User: A tyrosine stands out in the site on my target, a tetratricopeptide repeat protein from Actinomycetes: both a strand and the helix of my 63-residue minibinder lean on it.

Target: MAERRTDPARFHSARAETTGNTLMTTPSTDPDPTMEAIGRAVAEGHAGDTAAARRELLALWSAIGPTGDPLHRCSLAHYLADLYEDPAQALAWDIRALDAADALTDHRVQEHHATLQIAAFYPSLHLNLADDYRRLGSFTAATHHLTAARTHAPTLPNDAYGTMLRTALDQIAEAIAHQDTTKRPTSPGPTT

Starting binder: RRLSRENVRTLEFEVRGATLTIAADEDGDDYEAVIVNDDGDDEAIEILLFRLAVALRTFLGFR

Structure prediction before any mutation:
Amino acid sequence: MAERRTDPARFHSARAETTGNTLMTTPSTDPDPTMEAIGRAVAEGHAGDTAAARRELLALWSAIGPTGDPLHRCSLAHYLADLYEDPAQALAWDIRALDAADALTDHRVQEHHATLQIAAFYPSLHLNLADDYRRLGSFTAATHHLTAARTHAPTLPNDAYGTMLRTALDQIAEAIAHQDTTKRPTSPGPTT
Amino acid sequence: RRLSRENVRTLEFEVRGATLTIAADEDGDDYEAVIVNDDGDDEAIEILLFRLAVALRTFLGFR
Repeated sequence: MAERRTDPARFHSARAETTGNTLMTTPSTDPDPTMEAIGRAVAEGHAGDTAAARRELLALWSAIGPTGDPLHRCSLAHYLADLYEDPAQALAWDIRALDAADALTDHRVQEHHATLQIAAFYPSLHLNLADDYRRLGSFTAATHHLTAARTHAPTLPNDAYGTMLRTALDQIAEAIAHQDTTKRPTSPGPTT
Repeated sequence: RRLSRENVRTLEFEVRGATLTIAADEDGDDYEAVIVNDDGDDEAIEILLFRLAVALRTFLGFR
């Protein structure tokens, strides 16, 4: 077996800001220990310890609680869904991610502070639900979420992120049209 | 095996001046993700973390 990467992935923003580009960190604003903990757990999952990552993200989800920051909750649920091979479990977490995004949208409207970046969350959230329902054989629900994802797709930026999601939407649409329940690869090249 | 420049695929996303760079081997089995944020905008960092989750599922295909 090829030796897997054993070093943690480097996505802690404060640490990256201090090294590569001679940028100054803002030390008085290490702004979010919750984000740092989420990032650490994500790195563990992608280093191959999925059970540890799931356990840590579940603990964070519980600690934040149902009244916690909806942005944190949305991100946590979205990551948690990715850590389950079972589409029924993934579906449950993707539903929670969508619920949190709706709560985030409501919170921003109440504060009279809306941004296009929140609207751009919805294509991937609905795409994941469409894919989960497709894998479960629930093609009517999958089609409803595919339609919702496409309705939000104009909010996507015209960059690599938007291109990636528009491509994935087309792939999932094709799988739904063929009533294909198999787990689909998302790599650029052939897989399997 | 460590990532090398010749064998990596790279994605870069920007939100409000914060940048997420993902470099992964051709198979998506190993990756590094780095966020650079010099303005202290916590929301941009959280949006980029959300997009990392999307990219890991959608682009890198390790699931």

Expert: That is the target's Tyr161. The structures and binding changes discussed here are all computed predictions, not laboratory observations.

User: In the first round, binder Ile47, on the helix, lies against target Gln117 and Phe121. What's Ile47Met likely to do to binding?

Expert: Likely diminish it. The variant can't be placed reliably, so its contacts are unknown. Flexible methionine may fit this patch less snugly than branched isoleucine. The start remains the running best.

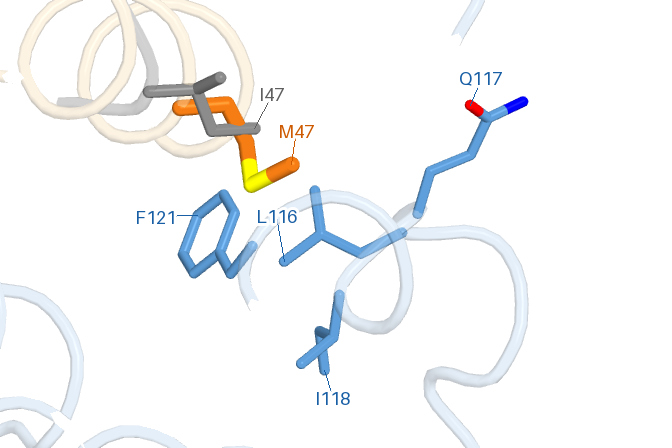
Ile47Met near target Gln117 and Phe121, with the old side chain gray, the new one orange and target residues blue. The close-ups each come from a single predicted structure, whose polar contacts are dashed; the text goes by what most predictions agree on, which may be fewer bonds.

User: Binder Glu46, also helical, touches target Met35 and Leu71, close to Asp32. Is Glu46Met something I'd regret ordering?

Expert: No, predicted binding improves, and Met46 is carried forward. It keeps both hydrophobic partners, and probably helps by removing a negative charge beside target Asp32. As the binder resettles, its Ala53 meets target His78 and its Glu43 hydrogen-bonds to Thr115, while its Phe59 leaves Met164.

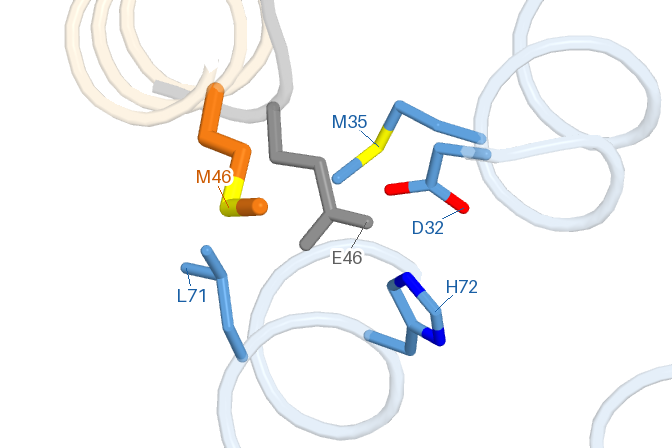
Glu46Met with target Asp32, Met35 and Leu71.

User: Binder Gly40 sits in a loop without a lasting target contact. Is Gly40Asp expected to increase affinity?

Expert: No, essentially no change is expected. The binder moves, but aspartate finds no steady partner either, which may be why it matters little. Gly40 stays.

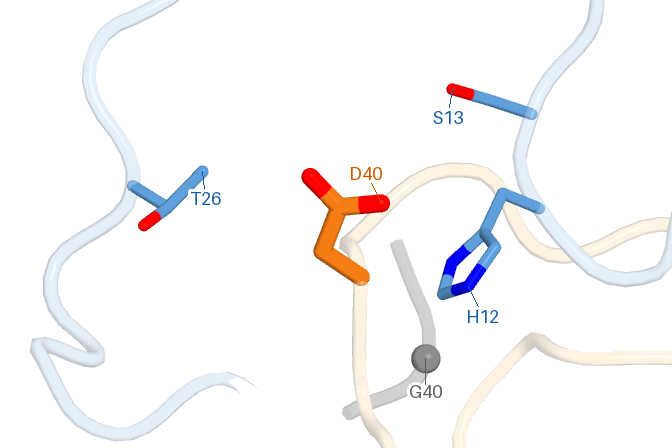
Gly40Asp near target His12, Ser13 and Thr26, with the old binder overlaid on the new pose.

User: Ala55, on the binder's helix, rests against target Met164. Does Ala55Asp retain less affinity than the running best?

Expert: Yes, far less is predicted, so Ala55 stays. No trustworthy complex emerges, but pressing a carboxylate against methionine would plausibly strip away its water with nothing in return.

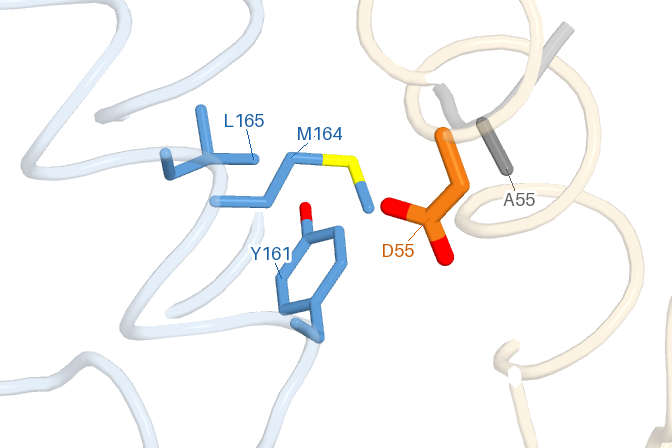
Ala55Asp with target Tyr161, Met164 and Leu165.

User: Binder Arg51, a helical turn earlier, lies along target Tyr161. With Arg51Met, would the binder hold on more firmly?

Expert: No, much less firmly in the prediction, so it is dropped. Methionine still touches Tyr161, but the binder's Ile47 loses target Leu116, and its Glu43 trades Thr115 for a salt bridge with Arg108. These rearrangements don't clearly explain so large a loss.

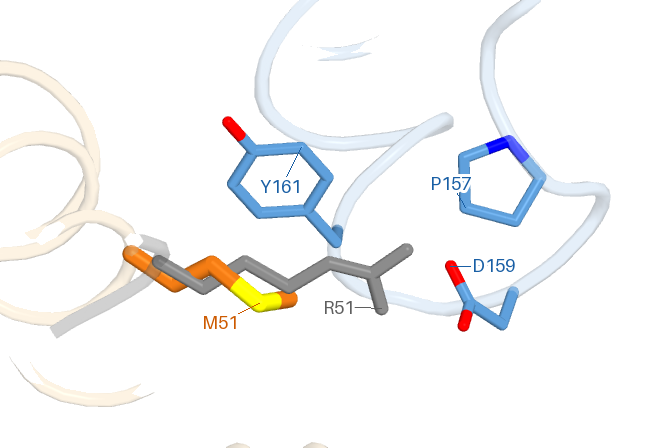
Arg51Met with target Pro157, Asp159 and Tyr161.

User: Val54, on the binder's helix, nestles among target Ser124, Tyr161 and Leu165. What's Val54Thr likely to do to binding?

Expert: Likely enhance it greatly, and Thr54 joins the running best. It keeps those neighbours, adds target Met164, and hydrogen-bonds to His78, Ser124 and Tyr161. Threonine is shaped like valine with a hydroxyl replacing a methyl, so it probably satisfies the pocket's polar groups while still filling it. The binder also repositions, its Asp42 bonding to the backbone of target Asp32, and its Met46 and Phe50 reaching Ser75.

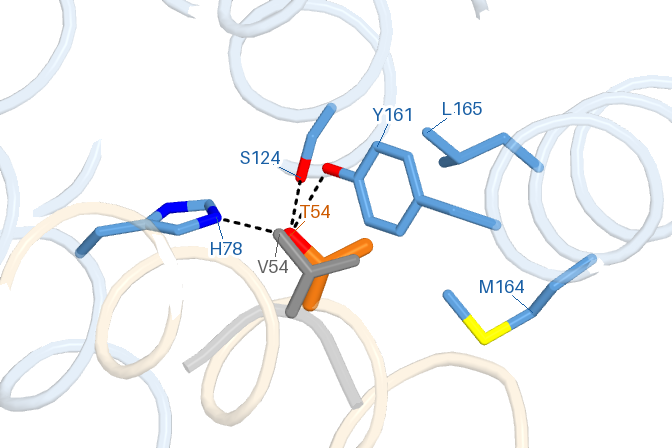
Val54Thr with target His78, Ser124 and Tyr161.

User: Among the binder's loop residues, Gly28 grazes target Thr186 and Asp30 has no regular partner, while its helical Arg51 still meets target Tyr161. Would I regret ordering Gly28Ser, Asp30Asn and Arg51Met together?

Expert: Not really; predicted binding is about unchanged, though none is kept. Neither new loop residue engages the target, and Met51 stays against Tyr161. The earlier Arg51Met penalty doesn't show here; Thr54 or the loop mutations might offset it.

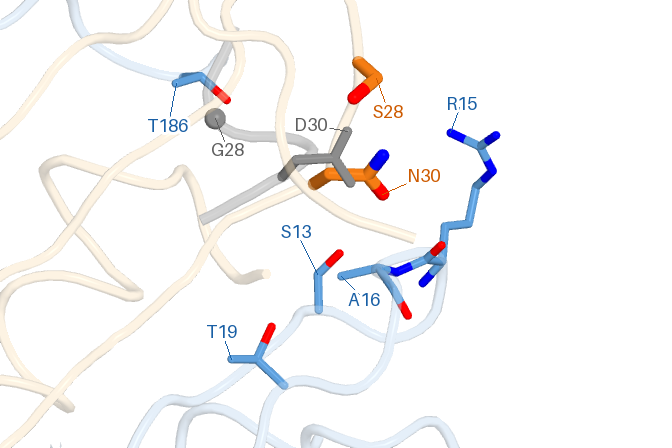
Asp30Asn and Gly28Ser near target Ser13, Arg15 and Thr186.

User: On the binder's strands, Glu12 brushes target Ala160, and Tyr31 contacts Phe11 and His46. Its Ile47 meets target Gln117 and Phe121. Are Glu12Tyr, Tyr31Leu and Ile47Leu together expected to increase affinity?

Expert: No, a large decrease is expected, and the set is discarded. Tyr12 and Leu47 keep the old partners, but Leu31 holds only target His46. Losing the aromatic contact with Phe11 may hurt, as may reshaping binder position 47, but no mutation can be singled out.

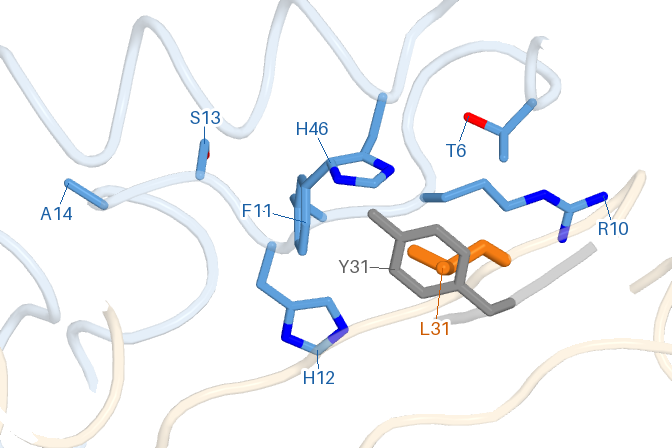
Tyr31Leu with target Phe11 and His46.

User: The binder's loop residue Asp29 has no stable contact, its strand residue Ile35 touches target Phe11, and its helical Glu43 meets Leu71 and pairs with Arg108. Does a variant with Asp29Asn, Ile35Leu and Glu43Trp retain less affinity than the running best?

Expert: Yes, it is predicted to retain less and isn't kept. Asn29 skims target Arg184, Leu35 loses Phe11, and Trp43 spreads over Leu71, Arg108, Ala114 and Ile118. The ring's extra surface may not repay the lost salt bridge and strand contact, though these effects can't be separated.

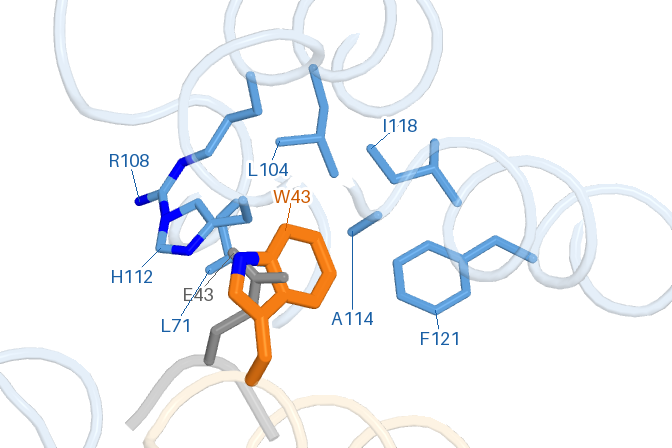
Glu43Trp with target Leu71, Arg108, Ala114 and Ile118.

User: On that binder strand, Val34 lightly meets target Arg10 and Phe11, and Val36 has no steady partner. The helix's Ile45 rests on target Met35. Would Val34Thr, Val36Thr and Ile45Leu give a firmer hold?

Expert: No, a far weaker one is predicted, so the running best stands. There is no dependable arrangement to read contacts from. The added hydroxyls might unsettle the binder's sheet, or leucine might fit target Met35 poorly.

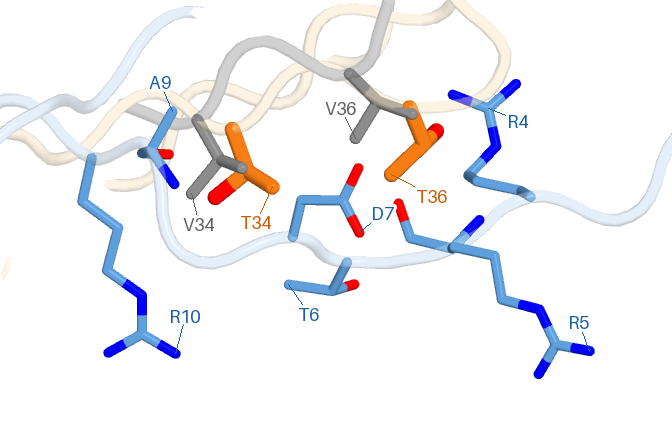
Val34Thr and Val36Thr near target Thr6, Asp7 and Arg10, with the variant overlaid on the earlier pose.

User: Binder Asp27, in a loop, has a backbone hydrogen bond with target Thr186. What's Asp27Val likely to do to binding?

Expert: Likely diminish it sharply, so Asp27 stays. The binder's placement becomes uncertain, leaving no contacts to explain the loss. Valine branches close to the backbone and perhaps distorts the loop.

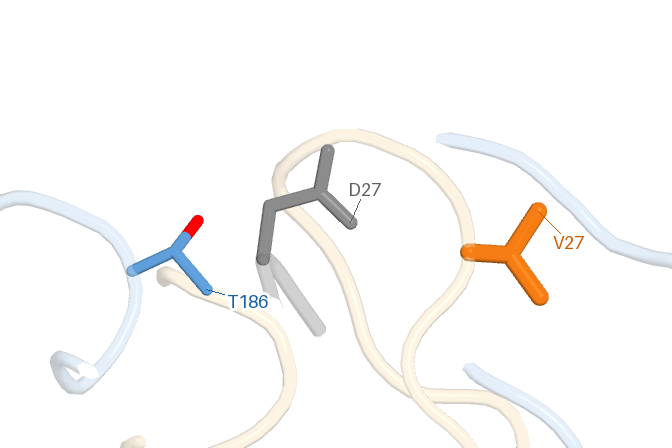
Asp27Val near target Thr186, with the variant overlaid on the earlier pose.

User: The binder's strand residue Leu11 and helical Phe59 now both touch target Met164, and its helical Ala53 sits against His78 and Tyr79. Would I regret ordering Leu11Tyr, Ala53Val and Phe59Leu?

Expert: Probably; computed binding gets far worse, with no credible docked structure, and all are dropped. Valine may crowd the target's rings where alanine fits, but either of the other mutations could be responsible.

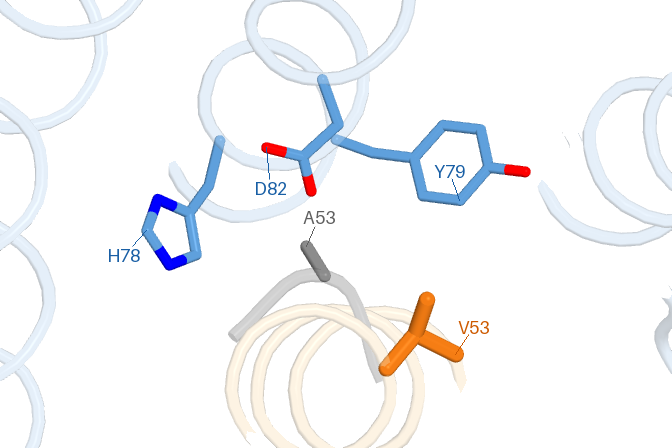
Ala53Val near target His78, Tyr79 and Asp82, with the variant overlaid on the earlier pose.

User: Binder Asp27 bonds to target Thr186, binder Glu43 meets Leu71 and Arg108, and binder Arg51 lies on Tyr161. Are Asp27Tyr, Glu43Trp and Arg51Tyr expected to increase affinity?

Expert: No, a decrease is expected, so none carries forward. Tyr27 loses the bond and only brushes target Arg184, Trp43 exchanges the salt bridge for contact with His113, Ala114 and Ile118, and Tyr51 remains on Tyr161. Glu43Trp has now featured in two setbacks, suggestive but never in isolation.

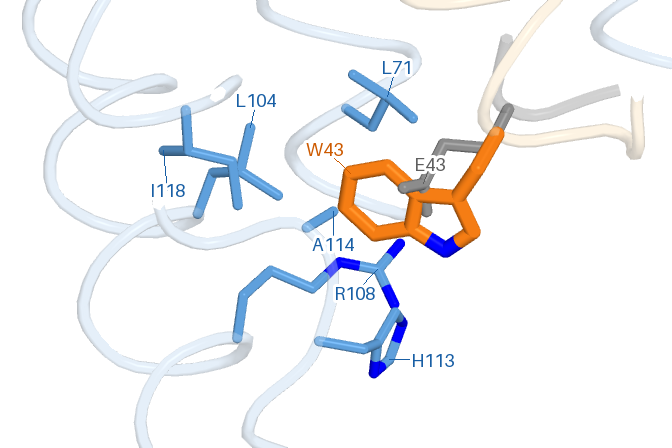
Glu43Trp with target Leu71, Arg108, His113 and Ile118.

User: Arg57, on the binder's helix, forms salt bridges with target Asp82, Asp94, Asp131 and Asp132, and also contacts Asn128 and Arg184. Does Arg57Leu retain less affinity than the running best?

Expert: No, it is predicted to retain about the same, and Arg57 stays. Leucine keeps only target Asn128, but the binder's Arg63 moves in to pair with Asp82, which may compensate. Salt bridges can also be worth less than they look, because charges must shed water to form them.

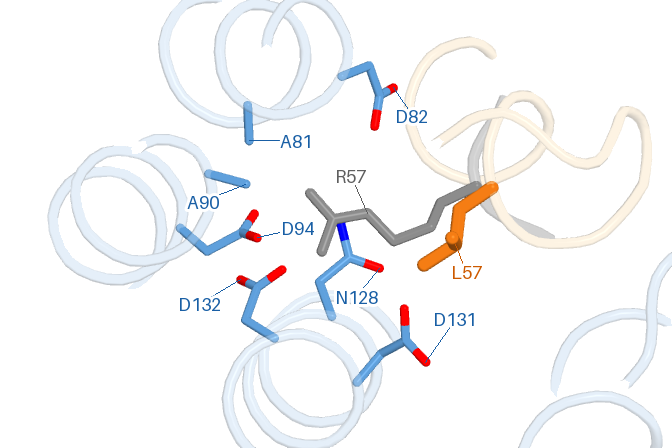
Arg57Leu with target Asp82, Asp94, Asn128, Asp131 and Asp132.

User: Back on the strand, binder Ile35 leans on target Phe11. Would Ile35Asn make the binder hold more firmly?

Expert: No, less firmly as modelled, so it isn't adopted. Asparagine hardly reaches Phe11, and a small polar group is probably a poor partner for that ring. Leucine here also lost the contact, so shape may count too.

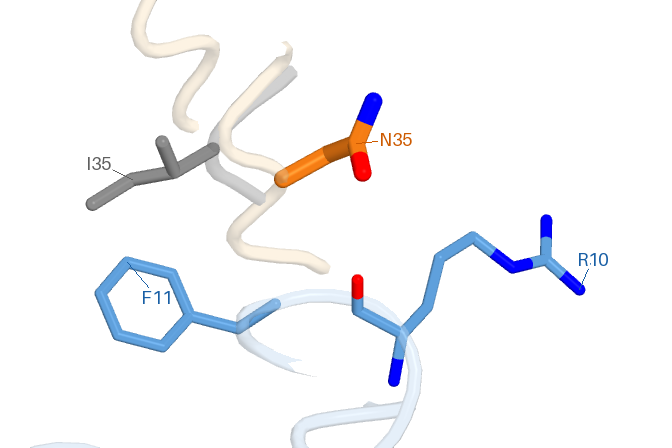
Ile35Asn near target Arg10 and Phe11, with the old binder overlaid on the new pose.

User: Take binder Asp27 again, with its backbone bond to target Thr186. What's Asp27Ala likely to do to binding?

Expert: Likely nothing much, and the running best is unchanged. Alanine has no lasting target contact, so both the bond and the charge seem dispensable. That suggests valine's penalty comes from something particular to valine, such as its branching.

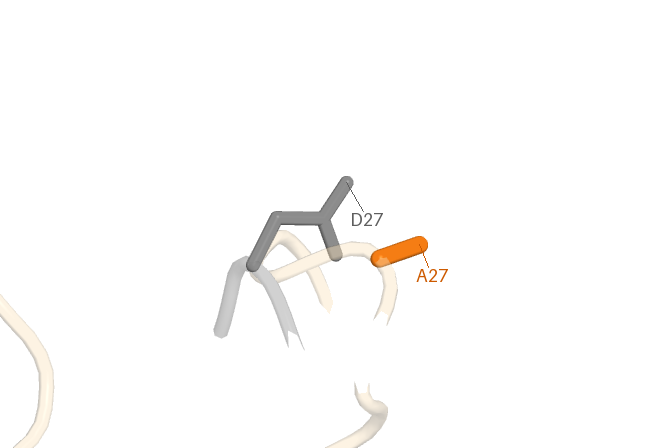
Asp27Ala, with the old binder overlaid on the new pose and no target residue near enough to draw.

User: Binder Leu11 touches target Met164, the binder's strand residue Ala33 bonds backbone to backbone with Arg10, and its helical Thr58 meets Met164 and Ala168. Would I regret ordering Leu11Arg, Ala33Ile and Thr58Trp?

Expert: No, predicted binding improves, and all three are kept. Trp58 retains threonine's partners, extends to target Leu127, Asp131 and Ile172, and hydrogen-bonds to Asn128. Ile33 loses the backbone bond but joins binder Leu56 against target His46, while Arg11 only grazes Ala160. Tryptophan plausibly fills a largely hydrophobic hollow with a polar rim, but the gain belongs to the set.

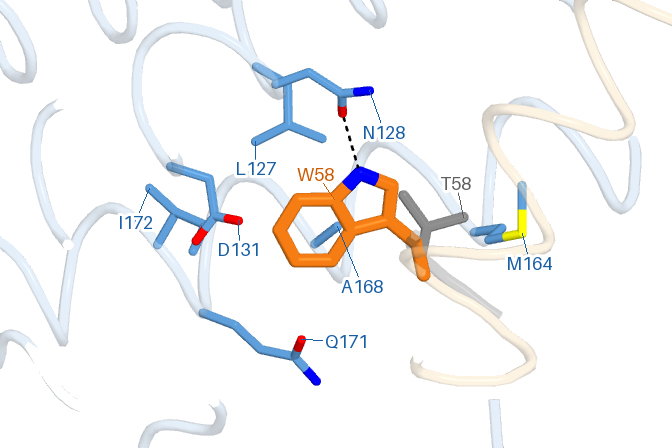
Thr58Trp with target Leu127, Asn128, Met164, Ala168 and Ile172.

User: Which design is best overall?

Expert: That one, carrying Leu11Arg, Ala33Ile, Glu46Met, Val54Thr and Thr58Trp. It is predicted to bind far better than the start, with a confidently modelled interface.

Final binder: RRLSRENVRTREFEVRGATLTIAADEDGDDYEIVIVNDDGDDEAIMILLFRLATALRWFLGFR

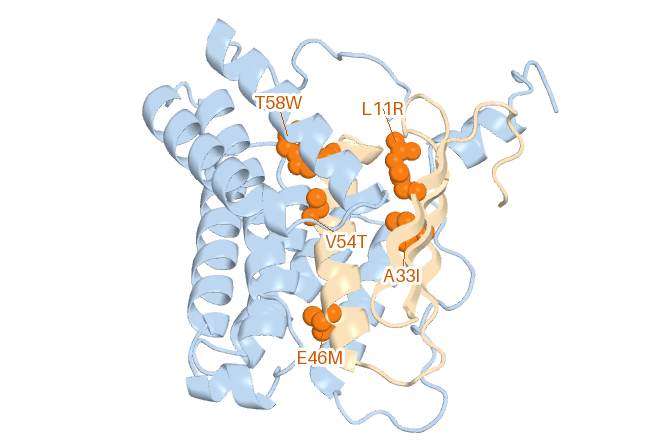
The final complex, with the target pale blue, the binder pale orange and side chains that differ from the start as orange spheres.

User: What does this target want from a binder?

Expert: The predictions favor a helix with hydrophobic side chains and well-placed polar groups. The clearest evidence is for a small hydroxyl-bearing residue at binder position 54, facing target His78, Ser124 and Tyr161, and an uncharged, hydrophobic one at 46, beside Met35 and Leu71. Tryptophan at 58 and isoleucine at 33 are favored only as a set with Arg11. Binder Phe50 lies against target His78, Phe121 and Leu125, though no round tests it.

They also favor keeping the binder's branched Ile47 against target Phe121, its Ile35 on the strand, and its small Ala55 against Met164. Less certainly, they support its aromatic Tyr31, acidic Glu43, long Arg51 and compact Ala53. Its Arg57 complements the target's acidic patch but appears replaceable. Avoid aspartate at binder position 55, asparagine at 35, methionine at 47 and valine in the loop at 27.